Q: The target is a ParB/Sulfiredoxin domain-containing protein from Cyanobacteriota, or possibly one domain of it, and the binder is an antibody Fv.

Target sequence: MDIETVPVKMSDIRIPKRSELNELKIRALENSPNSLSSLLHDKKEPIVLYRGTRPYEICNGRHRIYLAAQQGIKVIPAGFN

Starting design: VH: QVQLQQSGPRLVRPSQTLSLTCAISGDSISKRLVSWSWIRQSPSRGLEWLGRTGYSSWVENKYAVSVESRITVNPDTSRNQFTLQLNSVTPEDTALYYCARNGDGSVFYDYFLYWGQGTLVTVSS VL: QSALTQPASVSGSPGQSITISCTGTSSDVRRLYFVHWYQQHPDKAPKVLLYENSERASGVSSRFSGSKSGNTASLTISGLQAEDQADYHCQSYDSDYNSVFGGGTKLTVL

Structure prediction before any mutation:
């Protein structure tokens, strides 16, 4: 079942520090044959945020959001849990 | 100052390949967070986005469904330019062609901040 | 038939305010989460006026404002001036994030 995504500003998301993340997952994404933009668009693995507070906490896609933030991306497609 | 300068032929015969070039100054084709697009305009269809390229490790190449079987957009890092190739053209491809760069940081939700001057291409026998 | 519907033409007199609409009509674009607006004078490339619904591009007069409600976005030009006579285009996206444009609106200042 596809989660509907909407544009969400990176400034509204709590960006995890690298110390909160799995280094193997970061390296796998950095070495992926797929572009970061295609990974962030992936309808099978959408970015999902929790409602409730600002900034939003991340339900799915913490490592992808971390890398997007490092690249200076300002708006991403994300759904809400 | 980012400037986009277009070049290419103004007349193409049906079934041939339309080829256009967009030369970039004041910016780099290899910039990680930008996309480089071709957009065309005709009286019957208005503005029509055709496709984009980007630096492949950061930005996905994409093409409009209406032309995806015939189109290629290629970067040329050595000349700081990008090209459009549209194969098997018909008179329906007659249009004013623009190259464009997106706004900074908006690669998922492109809007077109810098535009070339336009190249009118007629497809006719 | 564009996935984004704009009126073909609108007109107004100097000093008046006018509004140009942009409505998503297909299932792919019915939810207009971001809409961008372009002004195009004769024989010139389009120029972005508003991006992300309501943000004015650098150098754009505050007479230009944007809003969105449901499946319709609006560009409002207040204090209409002769140089506002131009074509206006809206842009949004299909479900695969491919850019789509409205059919354009010719504004005549009388």
């Amino acid at each position: 079942m596809d989660i509907e995504t909407v544009p969400v500003k990176m400034s509204d998301i709590r960006i995890p520090k690298r110390s909160e993340l799995n280094e193997l997952k970061i390296r796998a994404l950095e070495n992926s044959p797929n572009s970061l933009s295609s990974l962030l668009h992936d309808k099978k693995e959408p970015i999902v945020l929790y409602r409730g507070t600002r900034p939003y906490e991340i339900c799915n896609g913490r490592h992808r959001i971390y890398l997007a933030a490092q690249q200076g991306i300002k708006v991403i497609p994300a759904g809400f849990n | 100052q980012v400037q986009l300068q277009q070049s290419g032929p103004r007349l193409v015969r049906p079934s041939q390949t339309l080829s256009l070039t967009c030369a970039i100054s004041g910016d780099s084709i290899s910039k990680r967070l930008v996309s480089w697009s071709w957009i065309r305009q005709s009286p019957s269809r208005g503005l029509e986005w055709l496709g984009r390229t980007g630096y492949s490790s950061w930005v996905e190449n994409k093409y409009a469904v209406s032309v995806e079987s015939r189109i290629t957009v290629n970067p040329d890092t050595s000349r700081n330019q990008f090209t459009l190739q549209l194969n098997s053209v018909t008179p329906e491809d007659t249009a004013l062609y623009y190259c464009a760069r997106n706004g900074d940081g908006s690669v998922f939700y492109d809007y077109f901040l810098y535009w070339g001057q336009g190249t009118l291409v007629t497809v006719s026998s | 038939q564009s996935a984004l519907t704009q009126p073909a033409s609108v007109s107004g007199s100097p000093g008046q305010s006018i509004t140009i609409s942009c409505t998503g009509t297909s299932s792919d674009v019915r939810r207009l989460y971001f809409v961008h607006w372009y002004q195009q004078h004769p024989d010139k490339a389009p120029k972005v006026l508003l991006y992300e619904n309501s943000e004015r591009a650098s150098g754009v007069s505050s007479r230009f404002s944007g809003s969105k409600s449901g499946n319709t976005a609006s560009l409002t030009i207040s204090g209409l001036q002769a140089e506002d006579q131009a074509d206006y285009h809206c842009q949004s996206y299909d479900s695969d994030y491919n850019s789509v444009f409205g059919g354009g609106t010719k504004l005549t200042v009388l």

Where does the antibody sit?

A: The modelled site spans the target's strand residues Val6, Pro7, Lys9 and Val75 to Pro77, helix residues including Leu36, Ser37, Leu40, His41 and Gln71, and loop residues such as Thr5 and Gly72 to Lys74. Every structure and binding effect here is a computed prediction, not a measurement. Antibody residues carry H: for the heavy chain or L: for the light, numbered sequentially along each, and target residues have no prefix.

Q: H:Ser57, in CDR-H2, only grazes Ser35 and Leu36. Is H:Ser57Phe a neutral change as far as binding goes?

A: Yes, it is predicted to be neutral, so the starting design stays. H:Phe57 forms a hydrogen bond with Leu36, backbone to backbone, and H:Leu33 gains contact with Ile73. That bond doesn't use the ring, which may be why the larger side chain adds little.

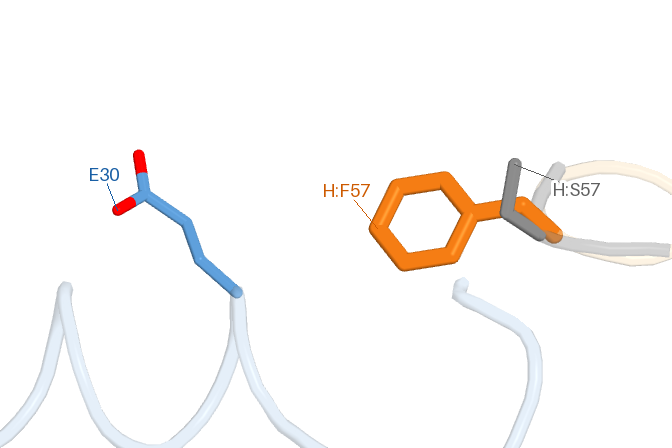
H:Ser57Phe with target Glu30, showing the old side chain in gray, the new one in orange and the target in blue. In every panel, a dashed line is a polar contact in that particular model; the text counts only contacts that most of the models share.

Q: L:Phe34 in CDR-L1 rests against Pro7 and Val75. L:Tyr97 in CDR-L3 hydrogen-bonds to Thr5 and lies against His41 and Pro77. Suppose we introduce L:Phe34Val and L:Tyr97Asp. What happens to binding?

A: Predicted binding decreases, and the pair is dropped. The variant can't be placed reliably on the target, so its contacts are unknown. Replacing both rings with short side chains probably removes useful packing, but neither substitution can be blamed alone.

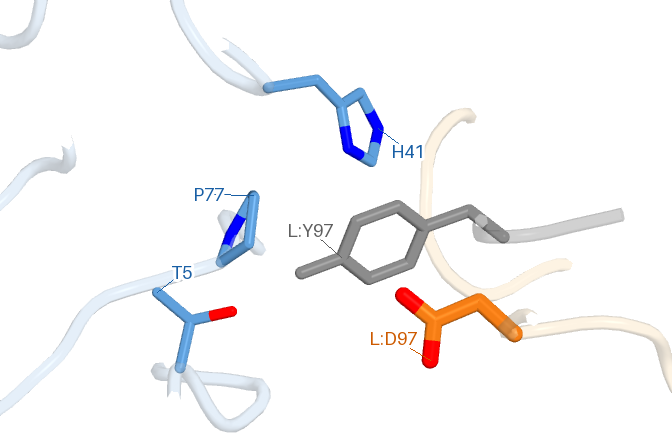
L:Tyr97Asp with target Thr5, His41 and Pro77.

Q: H:Arg32 in CDR-H1 hydrogen-bonds to Gln71, while H:Phe108 in CDR-H3 nestles among Ser37, Leu40, His41, Ile73, Ile76 and Pro77. In which direction do H:Arg32Glu and H:Phe108Arg together shift affinity?

A: Downward; affinity is expected to drop, and neither is kept. No dependable pose emerges. Burying a charged arginine in a largely hydrophobic pocket is plausibly costly, though the charge reversal at H:32 may also contribute.

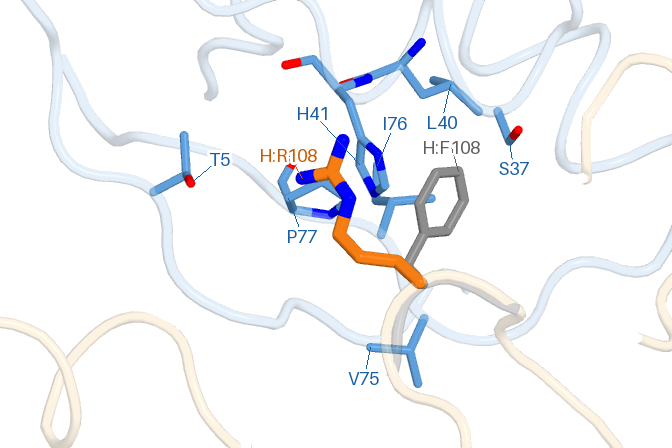
H:Phe108Arg, with the variant laid onto the earlier design's pose, among target residues including Leu40, His41, Ile76 and Pro77.

Q: L:Asp96 in CDR-L3 forms a salt bridge with Lys43. If we swap in L:Asp96Ala, does the binder hold on any differently?

A: Not really; the modelled hold is about the same, and the aspartate stays. Alanine makes no lasting contact with the target. The salt bridge may be worth little, as often happens when water competes for both charges.

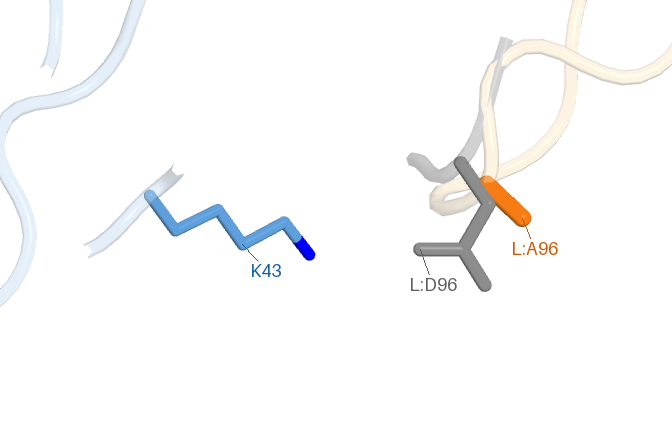
L:Asp96Ala with target Lys43.

Q: Return to L:Phe34, against Pro7 and Val75, and L:Tyr97, against Thr5, His41 and Pro77. Is L:Phe34Ile with L:Tyr97Gln a neutral change?

A: No, it is predicted to be detrimental, so the starting design remains the best design so far. The pose is too uncertain to read contacts from. Isoleucine is still hydrophobic and glutamine can still hydrogen-bond, so shape may matter at one or both positions.

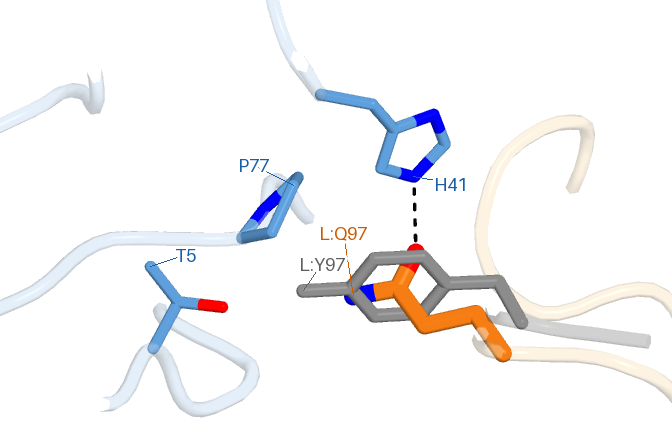
L:Tyr97Gln with target Thr5, His41 and Pro77.

Q: Say we introduce L:Phe34Leu at that same Pro7 and Val75 contact, along with L:Ser54Asp in CDR-L2, where the serine has no stable partner on the target. What happens to binding?

A: Computed binding increases, and this becomes the best design so far. L:Leu34 keeps the packing against Pro7 and Val75, L:Asp54 forms a salt bridge with Lys9, and L:Glu52 gains a backbone hydrogen bond to Lys9. Meanwhile L:Arg31 loses its packing and salt bridge with Glu4, and H:Leu33 leaves Gly72.

A ring is apparently unnecessary at L:34. The gain could come from leucine's fit, from engaging Lys9, or from both, since the substitutions arrive together.

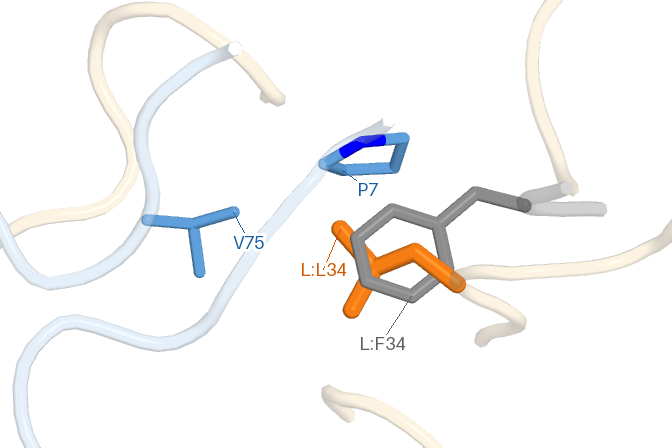
L:Phe34Leu with target Pro7 and Val75.

Q: In that design, H:Asp104 in CDR-H3 just brushes Lys74. Which way does H:Asp104Glu shift affinity?

A: Neither way; predicted affinity is essentially unchanged, and the substitution is left behind. Glutamate keeps the charge and, despite its longer reach, still only skims Lys74. Elsewhere H:Arg32 gains a hydrogen bond to the Gln71 backbone and H:Leu33 touches Gly72 again, to no evident benefit.

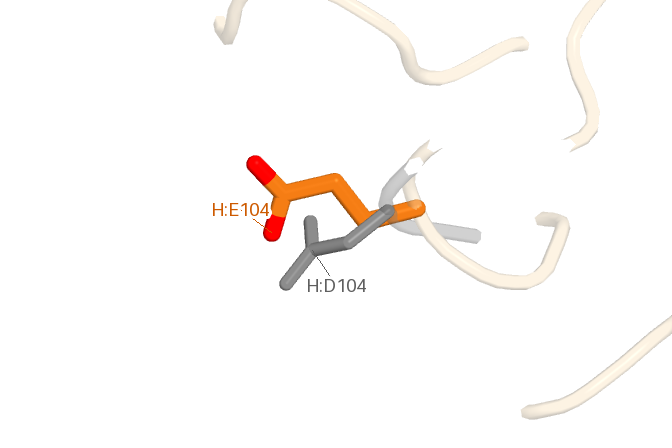
H:Asp104Glu, with no target residue near enough to draw.

Q: L:Tyr97 still bonds to Thr5 and leans on His41 and Pro77. If we swap in L:Tyr97His alone, does the binder hold on any differently?

A: Yes, it is predicted to hold on better, and the histidine is carried forward. It packs against Thr5 and gives up His41 and Pro77. A smaller polar ring may sit more comfortably beside Thr5, but the contacts alone don't explain the gain.

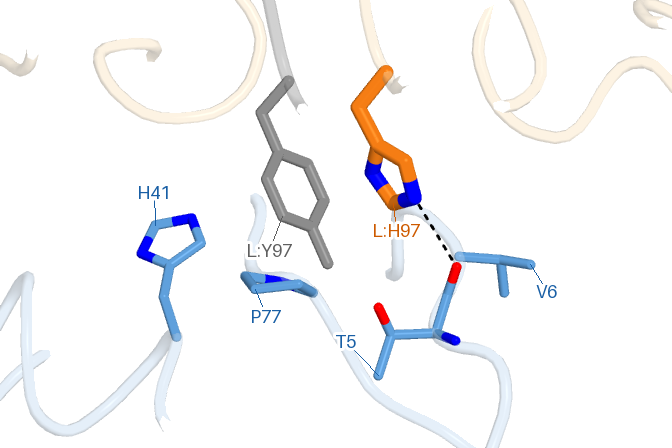
L:Tyr97His with target Thr5, Val6, His41 and Pro77.

Q: L:Arg30 in CDR-L1 makes no consistent contact with the target. Is L:Arg30Lys neutral for binding?

A: Yes, it is computed to be neutral, and the arginine stays. Lysine also remains clear of the target and keeps the positive charge, which probably explains the result. H:Phe108 loses touch with Pro77 in this variant without a noticeable cost.

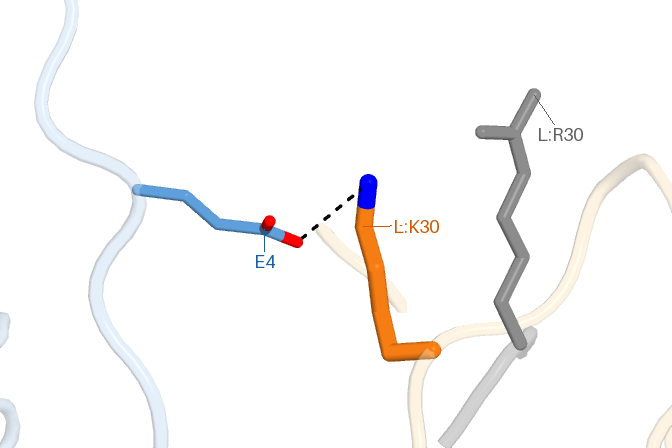
L:Arg30Lys with target Glu4, the old binder laid onto the new pose.

Q: H:Ser106 in CDR-H3 also lacks a steady partner. What happens to binding if we introduce H:Ser106Asn?

A: Predicted binding increases, making this the best design so far. H:Asn106 packs against Lys74, and H:Arg32 gains the hydrogen bond to the Gln71 backbone. The longer side chain probably reaches a surface that serine cannot. That seems the likelier cause, since the same H:Arg32 bond brings no benefit with H:Asp104Glu.

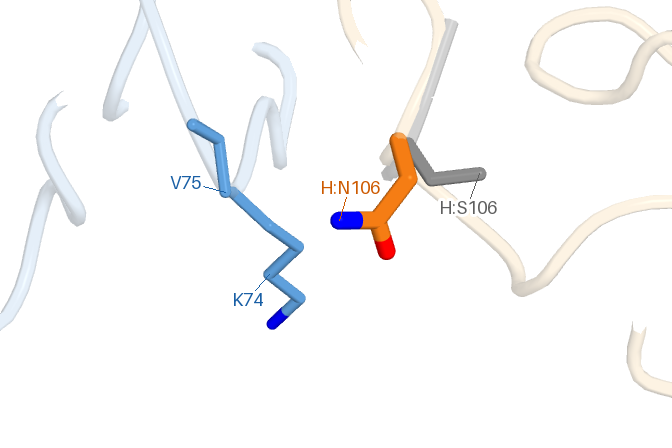
H:Ser106Asn with target Lys74 and Val75.

Q: Neither H:Ile29 in CDR-H1 nor L:Arg30 keeps any regular contact with the target. In which direction does H:Ile29Val with L:Arg30Lys move affinity?

A: In neither; affinity is expected to stay level, and the pair is not adopted. Both are conservative substitutions, and neither new residue engages the target. The bond from H:Arg32 to the Gln71 backbone disappears, another hint that it matters little.

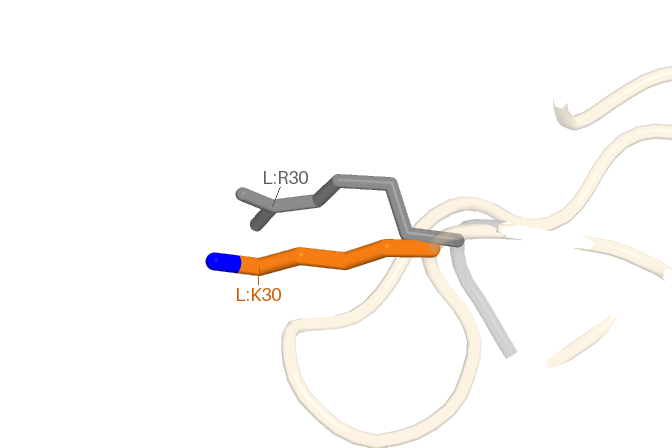
L:Arg30Lys, with no target residue close enough to show.

Q: In the best design so far, L:His97 both packs against Thr5 and hydrogen-bonds to it. If we swap back with L:His97Tyr, does the binder hold on any differently?

A: Yes, its modelled hold weakens, so histidine stays. Tyrosine bonds to Thr5 and regains His41 and Pro77, and H:Leu33 touches Gly72, but L:Glu52 loses its backbone hydrogen bond to Lys9. The bulkier ring may nudge the light chain out of its preferred seat. The comparison favors histidine in both directions, even though tyrosine touches more of the target.

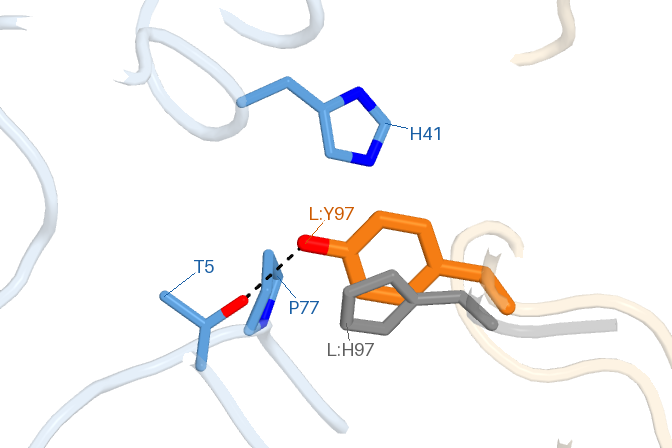
L:His97Tyr with target Thr5, His41 and Pro77.

Q: H:Ile29 still sits away from the target. Is H:Ile29Val neutral on its own?

A: Yes, predicted binding is about the same, and isoleucine is retained. Valine doesn't engage the target either, and trimming one carbon here presumably leaves the loop much as it is.

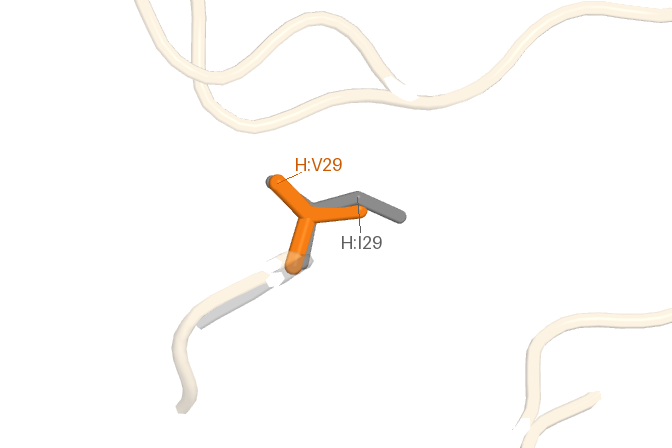
H:Ile29Val, with no target residue within drawing range.

Q: H:Gly105 in CDR-H3 shares a main-chain hydrogen bond with Lys74. Suppose we introduce H:Gly105Leu. What happens to binding?

A: Computed binding decreases, so glycine stays. Leucine preserves that bond and adds packing against Gly72 and Lys74, while H:Arg32 loses its bond to the Gln71 backbone. That loss is harmless in another variant, so the contacts offer no clear explanation. Glycine may allow a loop shape or a close approach that a bulky side chain strains.

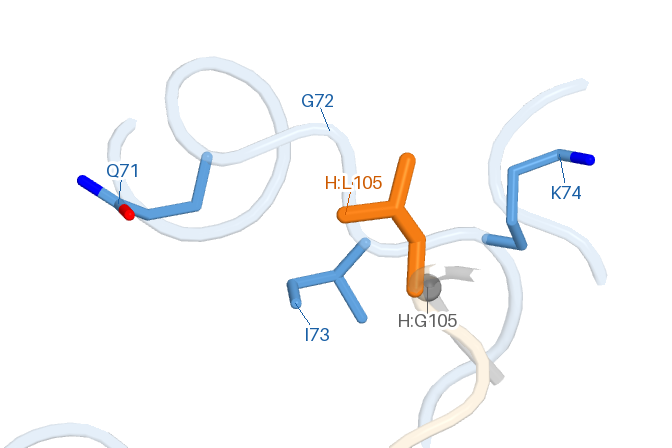
H:Gly105Leu with target Gln71, Gly72, Ile73 and Lys74.

Q: H:Tyr109 in CDR-H3 lies across Pro7, Val75, Ile76 and Pro77. Which way does H:Tyr109Ile shift affinity?

A: Sharply downward; predicted affinity drops a long way, and tyrosine is kept. Isoleucine reaches Pro7 and Val75 but not Ile76 or Pro77. H:Trp58 in CDR-H2 also loses Ser37 and Leu40, and H:Arg32 loses its bond to the Gln71 backbone. Aromatic rings pack well against prolines, and this one probably also helps seat the rest of the heavy chain.

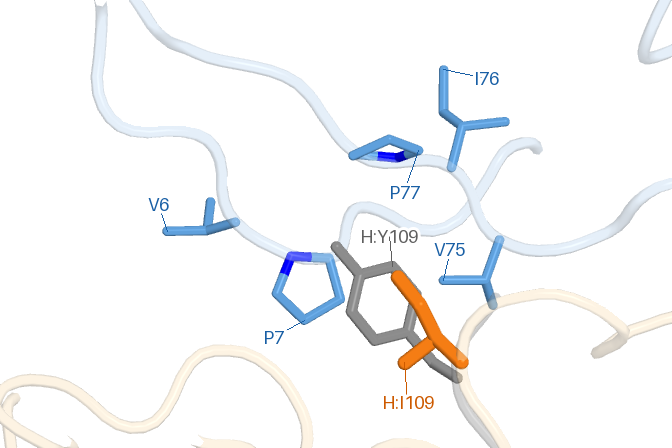
H:Tyr109Ile with target Val6, Pro7, Val75, Ile76 and Pro77.

Q: Which design comes out best overall?

A: The one carrying L:Phe34Leu, L:Ser54Asp, L:Tyr97His and H:Ser106Asn. It is predicted to bind far better than the starting design, and its interface is modelled with confidence.

Final design: VH: QVQLQQSGPRLVRPSQTLSLTCAISGDSISKRLVSWSWIRQSPSRGLEWLGRTGYSSWVENKYAVSVESRITVNPDTSRNQFTLQLNSVTPEDTALYYCARNGDGNVFYDYFLYWGQGTLVTVSS VL: QSALTQPASVSGSPGQSITISCTGTSSDVRRLYLVHWYQQHPDKAPKVLLYENDERASGVSSRFSGSKSGNTASLTISGLQAEDQADYHCQSYDSDHNSVFGGGTKLTVL

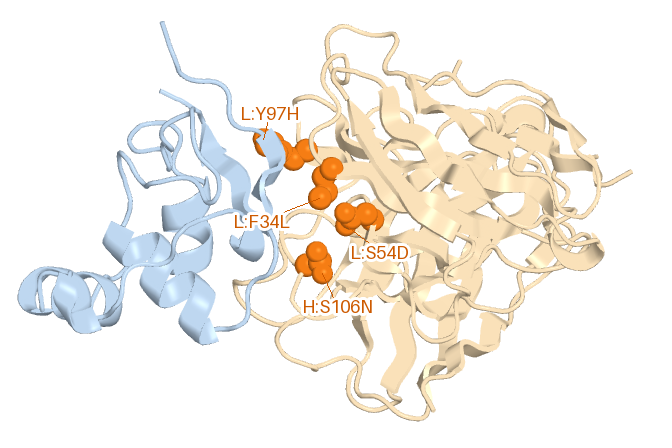
The whole final complex, with the target pale blue, the binder pale orange and the side chains that differ from the start as orange spheres.

Q: So what does this target want from a binder?

A: The predictions favor an aromatic core on the heavy chain: H:Tyr109 across Pro7 and Val75 to Pro77, H:Phe108 in the pocket around Leu40 and Ile76, and H:Trp58 against Leu36, Ser37, Leu40, Gln71 and Ile73. The evidence is clearest for H:Tyr109, since H:Phe108 changes only in a pair and H:Trp58 never changes. Beside Lys74, they favor glycine at H:105, bonded through its backbone, and asparagine at H:106, with H:Arg32 hydrogen-bonding to Gln71 nearby.

On the light chain, they favor histidine over tyrosine at L:97, next to Thr5, and leucine at L:34 together with aspartate at L:54. In the final model, L:Leu34 and L:Glu52 are the residues that meet Lys9, and the L:Asp54 salt bridge no longer appears.

They disfavor replacing the H:Tyr109 ring with isoleucine, adding leucine's bulk at H:105, combining glutamate at H:32 with arginine at H:108, and pairing a beta-branched residue at L:34 with a nonaromatic polar one at L:97. Conservative substitutions at the margins make little predicted difference, and an added contact does not by itself promise a better design.